Side-chain swaps in a minibinder against a DedA family protein

This site on a DedA family membrane protein mixes greasy helix faces, proline-containing loops and charged side chains. A binder has to cover the nonpolar surface without leaving polar groups buried and unpaired. All structures and outcomes here are computed, so every effect on binding is a prediction rather than a measurement.

Target sequence: MHELLQPLTDWSLQILEQFGMIGLFIFSFTESLFHPIPVDPILVAMSAMEKWTNLDIFFWATLGSILGGLMAHFAGSTFGKKVFIKFFSQEKFETGKKFMEKWGVWSVIFVAVTPLPFKVIAWMAGILHMNRLSFFIAEVIGRSGRFLLVLWLFKMIKNW

Starting binder, 73 residues with two helices: WRKLRKKIRIKISFYGEGIIDIILLIRTISIIKREIKKGGKLSDKQVRDILKDVFKDYIKYEKLLQKILDFLD

Folding the sequences together gives this model.
Amino acid sequence: MHELLQPLTDWSLQILEQFGMIGLFIFSFTESLFHPIPVDPILVAMSAMEKWTNLDIFFWATLGSILGGLMAHFAGSTFGKKVFIKFFSQEKFETGKKFMEKWGVWSVIFVAVTPLPFKVIAWMAGILHMNRLSFFIAEVIGRSGRFLLVLWLFKMIKNW
Amino acid sequence: WRKLRKKIRIKISFYGEGIIDIILLIRTISIIKREIKKGGKLSDKQVRDILKDVFKDYIKYEKLLQKILDFLD
Repeated sequence: MHELLQPLTDWSLQILEQFGMIGLFIFSFTESLFHPIPVDPILVAMSAMEKWTNLDIFFWATLGSILGGLMAHFAGSTFGKKVFIKFFSQEKFETGKKFMEKWGVWSVIFVAVTPLPFKVIAWMAGILHMNRLSFFIAEVIGRSGRFLLVLWLFKMIKNW
Repeated sequence: WRKLRKKIRIKISFYGEGIIDIILLIRTISIIKREIKKGGKLSDKQVRDILKDVFKDYIKYEKLLQKILDFLD
């Protein structure tokens, strides 16, 4: 897994150079589904380039993340515990399961807005067969809130 | 000892990724603010170089996290 991080980061930068907003969408989608490289530095960098509005950056990042989360829910419900443990770990499965069992839909919102690994909760929601509409609403609230917070924070710190 | 190590390992495995994300975000904002303060406007190439450095740091921190997890194994 870690041997692939360098090529993945190089690929990510290349796609952003070539595609802009489409690259942001692809990166956000894959980040929500399986890869661990955070999108937050990319949001800040794209805002700093001043080639795109913060609204455009927010929209494409959020749309990608939400669709990636729905795909992760589908993957979890279809492939189950064994594939999850192969991709991530037994430890992340146990933590995600406890989190979901304790807090239910609220765990999706909390993890989606925080820097905790959203993909773990999205896959877990699928494995535990959480209602898709409930998951969709929760991830919309959480991911949109997070991306607004990141862009708002950069705007505040930049003006200082 | 073994049980405590296992509990600590599980927490570090889950929360460690979040800590790395926060560190990278803070570094990205700090570097960009510093470069804007020096020269005002950043070129596309300067921003891409900053991201390349931040992702190099991500790889470094992820390797460190894995070393900590291996020690606790």

Each design is made from the parent, the best binder so far, and its swaps carry forward only if it becomes the new parent. Swapped positions always belong to the binder.

1. E to D at position 17 and E to W at position 62 leave predicted binding about the same. In helix 1, the shorter acid still forms the salt bridge to target K92. In helix 2, tryptophan loses the contact with target L5, at no evident cost.

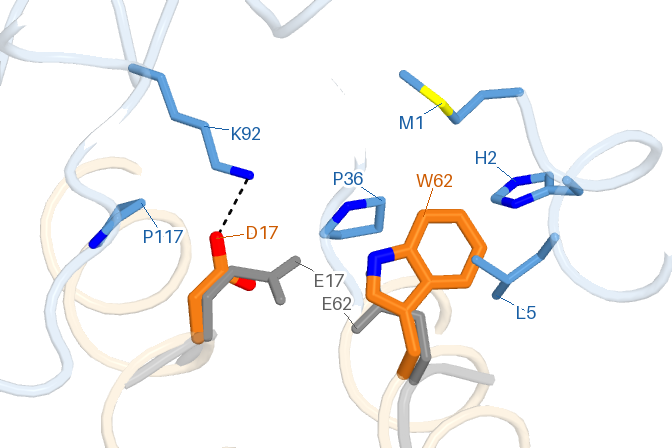
The swaps at 17 and 62 (old side chains gray, new orange) with target L5, P36, K92 and P117 (blue). Each close-up shows one of several predicted models, with close polar atoms joined by dashes; a bond that most other predictions lack is treated as absent in the text.

2. T to W at position 28, I to L at position 59 and E to T at position 62 give a poorer predicted binder. In the parent, T28 sits against target P41 and V44, while I59 and E62 share target L5. Tryptophan may be too bulky, but the complex is too uncertain to show this.

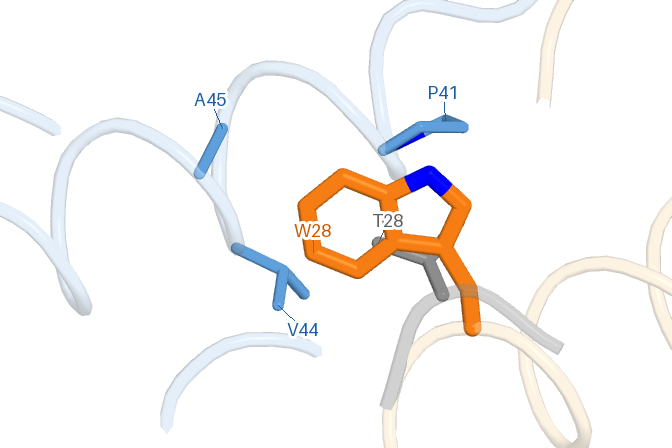
T to W at position 28, with target P41, V44 and A45.

3. I to M at position 29 and D to M at position 44 are predicted to be tolerated. Flexible M29 keeps target V44, F154 and I157 and also reaches V150 and L153. M44 gives up a salt bridge to target K51 and touches target E17, so gains and losses may cancel.

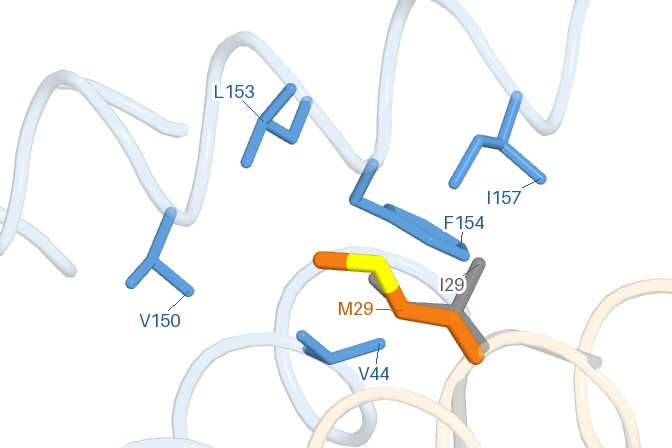
I to M at position 29, with target V44, V150, L153, F154 and I157.

4. With L to M at position 24, T to N at position 28 and I to M at position 59, the design scores below the parent. The original residues cover target P38, P41, V44, L5 and Q6, and their replacements cannot be placed reliably. Asparagine may be too polar for the surface beside position 28.

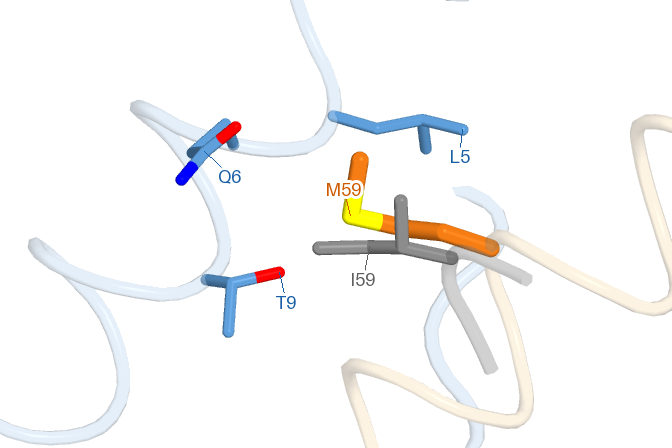
I to M at position 59, with target L5, Q6 and T9.

5. F to I at position 14 and E to H at position 17 make little predicted difference. The phenyl ring spans target T95, L116, P117 and V120, whereas isoleucine reaches only T95. Histidine loses the salt bridge to target K92. The contacts do not explain why these losses cost so little.

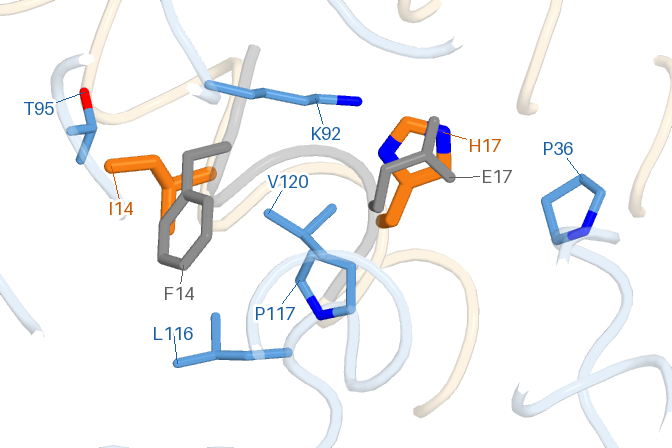
The swaps at 14 and 17, with target K92, T95, L116, P117 and V120.

6. Y to A at position 15, I to W at position 29 and D to E at position 44 are predicted to be damaging together. No dependable binding arrangement emerges. Alanine removes the ring lying on target L116, and rigid tryptophan may crowd the patch around target F154 that accepts isoleucine or methionine.

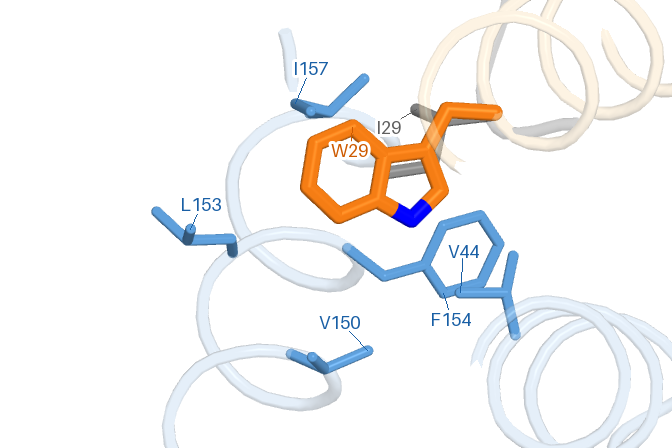
I to W at position 29, with target V44, F154 and I157.

7. After I to L at position 36 and Q to A at position 66, the design scores about level with the parent. Leucine preserves the packing against target K158. Alanine still touches target H2 without glutamine's hydrogen bond, suggesting that this bond contributes little.

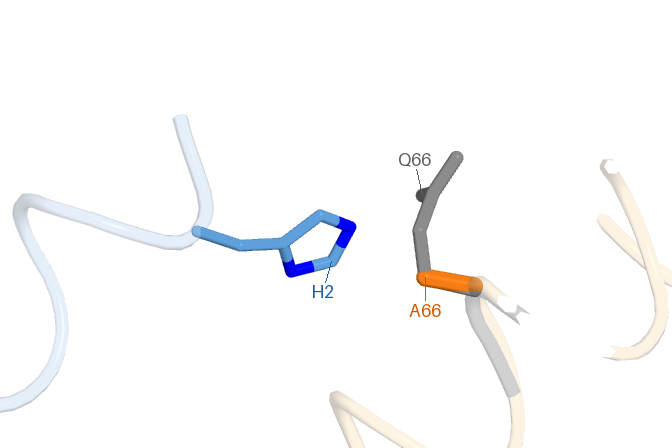
Q to A at position 66, with target H2.

8. R to Q at position 9 and K to R at position 33 are predicted to be tolerated. Early in helix 1, glutamine loses the salt bridge to target E91. Near the other end, arginine behaves like lysine, hydrogen bonding to the backbone of target I157 and resting against W160.

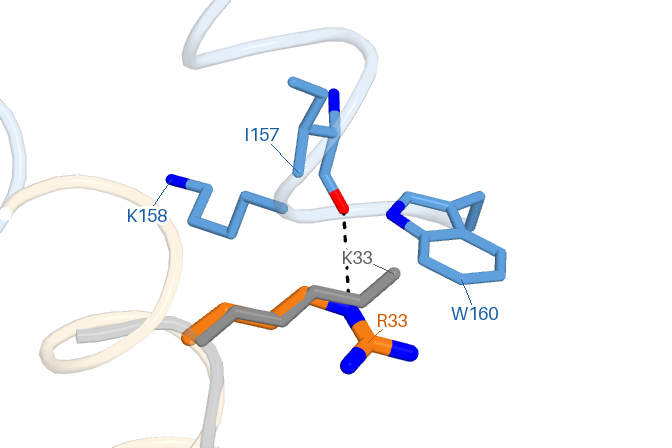
K to R at position 33, with target I157, K158 and W160.

9. The design with E to R at position 17, V to P at position 47 and I to L at position 59 is predicted to bind more weakly. Its placement is uncertain. Arginine may repel target K92, and proline, lacking a backbone NH, may distort helix 2 where valine meets target A45 and M49.

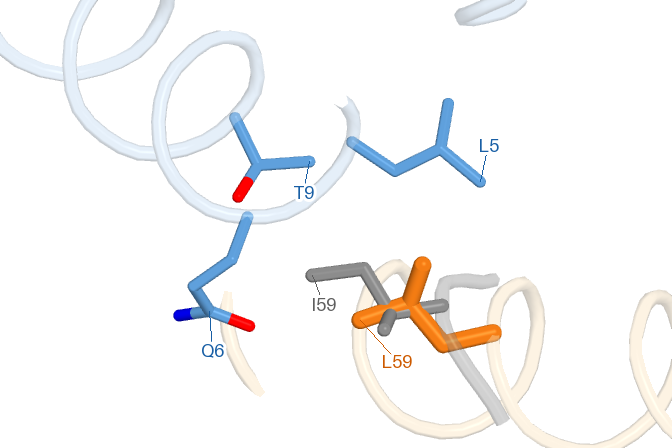
I to L at position 59, with target L5, Q6 and T9.

10. S to A at position 13, L to F at position 24 and R to Y at position 48 leave the prediction essentially unchanged. Position 13 stays marginal, F24 loses target P38, and Y48 only grazes target E17, arginine's salt-bridge partner. New contacts elsewhere, including a bridge from binder E17 to target K119, may compensate.

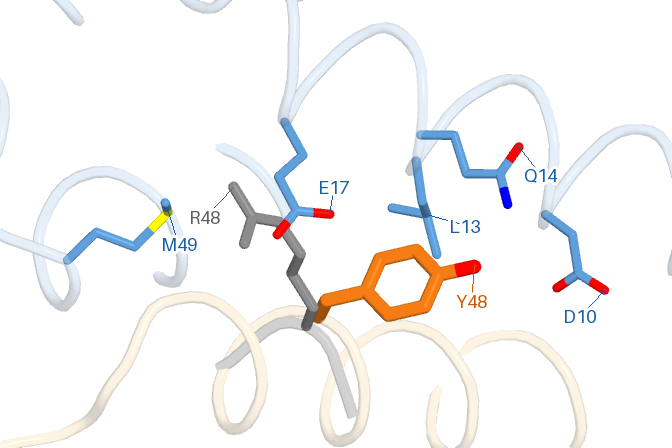
R to Y at position 48, with target L13, E17 and M49.

11. I to E at position 10, D to N at position 21 and K to P at position 41 give a better predicted binder, which becomes the parent. E10 keeps target E91 and adds a salt bridge to K98 and a backbone hydrogen bond with T95, despite lying near acidic E94. N21 stays on target P38 and donates a hydrogen bond to the P115 backbone, which charged aspartate cannot do. In the binder's loop, proline meets target E50, where lysine had no stable partner. Any of these could account for the gain.

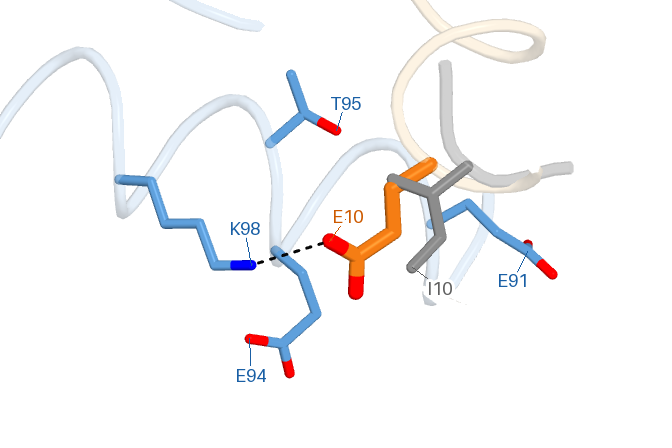
I to E at position 10, with target E91, E94, T95 and K98.

12. K to R at position 33 and Y to F at position 58 are predicted to be advantageous, and both carry forward. K33 only packs against target I157 in this parent, while arginine hydrogen bonds to the backbones of I157 and W160. F58 still covers target P36, I37 and P38 without tyrosine's hydrogen bond. The same arginine brings no gain in design 8, so the benefit may depend on phenylalanine or on the other surrounding changes.

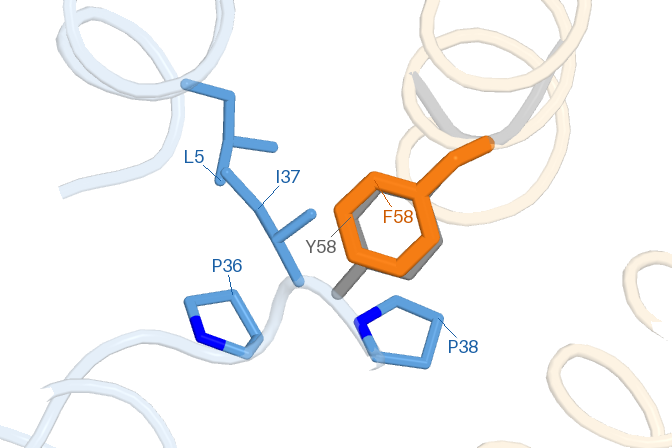
Y to F at position 58, with target L5, P36, I37 and P38.

13. With I to A at position 32 and D to K at position 44, the design is predicted to bind more tightly and becomes the parent. Alanine releases target V44 and A45 but keeps F154. Lysine trades target M49 and K51 for packing and a hydrogen bond to the backbone of target E17. Less crowding at 32 or a positive charge near that glutamate could help, but neither swap is tested alone.

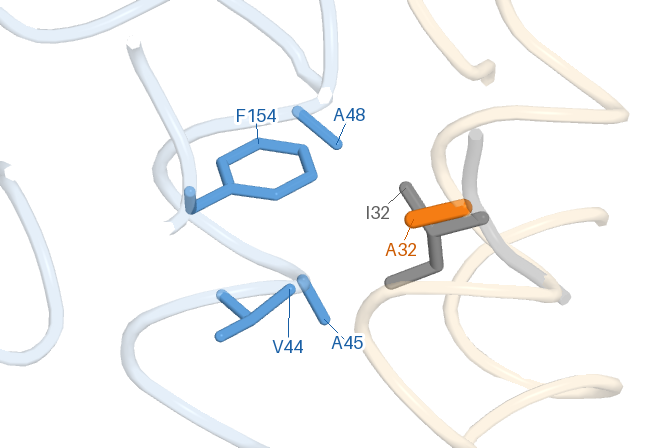
I to A at position 32, with target V44, A45, A48 and F154.

14. I to A at position 22, I to L at position 31 and E to A at position 35 are predicted to be neutral. All lie in helix 1. Alanine at 22 still reaches target P115, and the other two positions have no lasting target contact before or after.

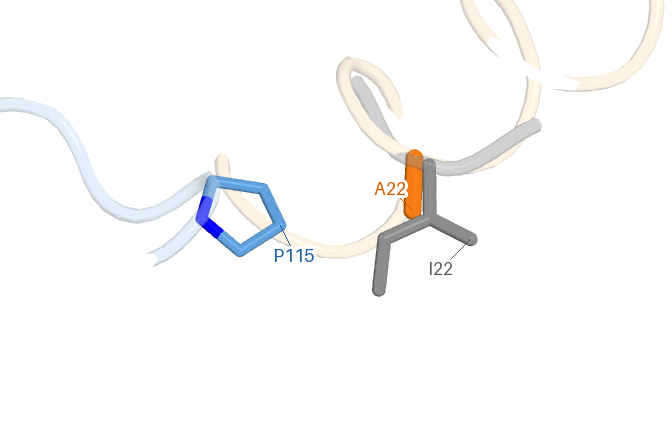
I to A at position 22, with target P115.

15. The design with K to Q at position 44, R to L at position 48 and F to M at position 58 scores close to the parent. Glutamine keeps the bond to the backbone of target E17, and leucine touches that residue without a salt bridge, so positive charge here seems optional. Methionine retains only target I37 from the ring's contacts, with no clear penalty.

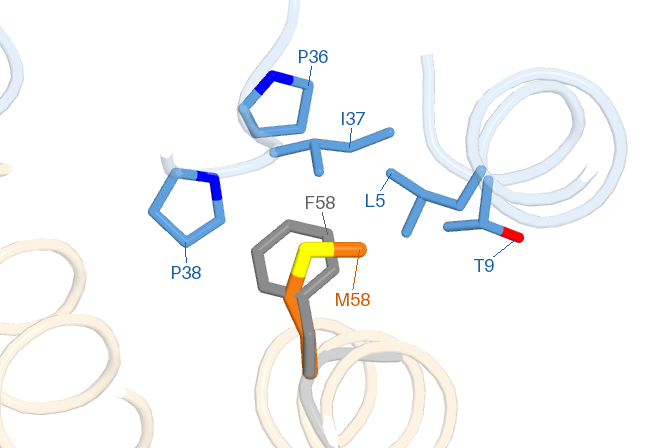
F to M at position 58, with target L5, P36, I37 and P38.

16. D to E at position 53 and L to K at position 65 are predicted to be tolerated. Neither helix 2 position steadily engages the target in the parent. K65 approaches the like-charged target K92, perhaps offset by a new salt bridge between binder E17 and target K119.

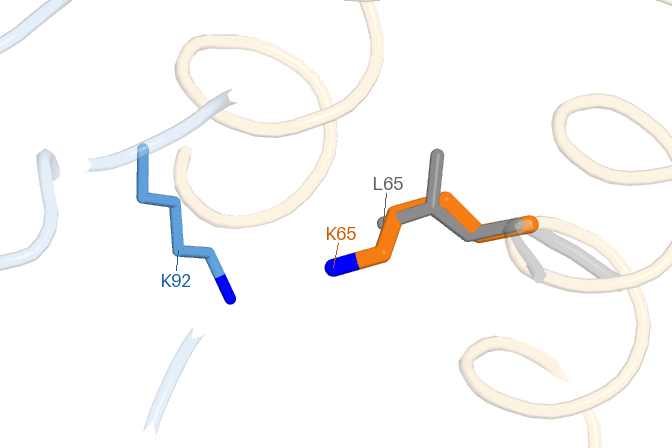
L to K at position 65, with target K92.

17. With W to S at position 1, S to A at position 13 and I to V at position 36, the design scores above the parent and replaces it. Position 1 stays off the interface, A13 keeps target E91 but loses a hydrogen bond to K92, and valine retains target A48 and K158. Binder L42 gains a contact with target M49, but the contacts offer no clear cause.

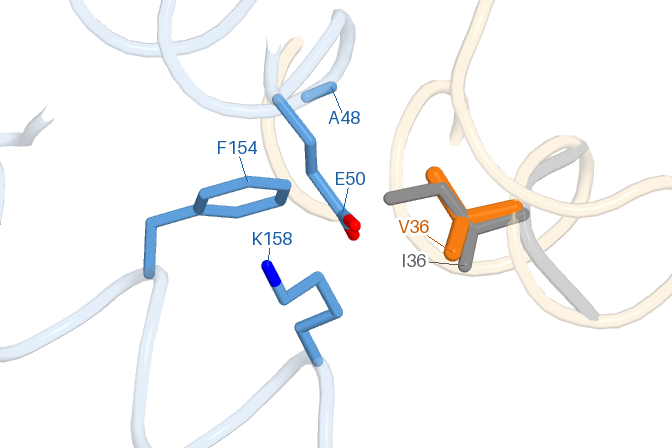
I to V at position 36, with target A48, E50, F154 and K158.

Design 17 is the best overall and a far better predicted binder than the start. It combines the swaps of designs 11, 12, 13 and 17.

Final sequence: SRKLRKKIREKIAFYGEGIINIILLIRTISIARREVKKGGPLSKKQVRDILKDVFKDFIKYEKLLQKILDFLD

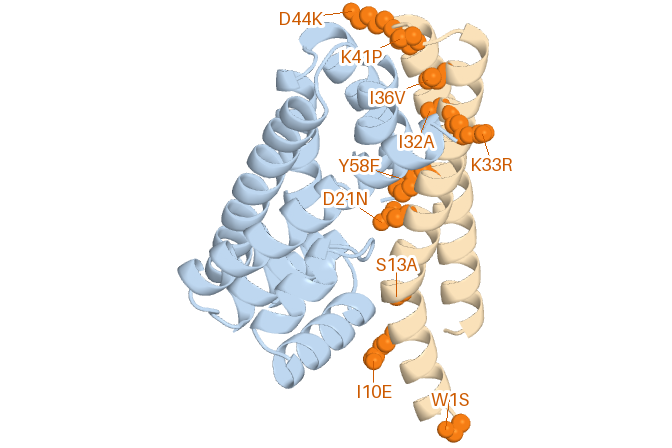
The final complex, with the target pale blue, the binder pale orange and side chains that differ from the start as orange spheres.

The predictions favor a largely nonpolar core. Binder L25, T28 and I29 cover target P41, V44 and the V150 to I157 stretch. Binder V47, L51, F55, F58 and I59 cover the target's L5 to L13 face and P36 to M49 segment. Smaller side chains fit at 32 and 36, and methionine is accepted at 29 and 58.

Around this core, the favored designs have an acid at 10 for target K98, proline at 41, and hydrogen-bond donors at 21, 33 and 44 facing the target's backbone. The predictions argue against tryptophan at 28 or 29, asparagine at 28, alanine at 15, arginine at 17, proline at 47 and replacing I59. Each of these appears only alongside other swaps, so its own effect remains uncertain.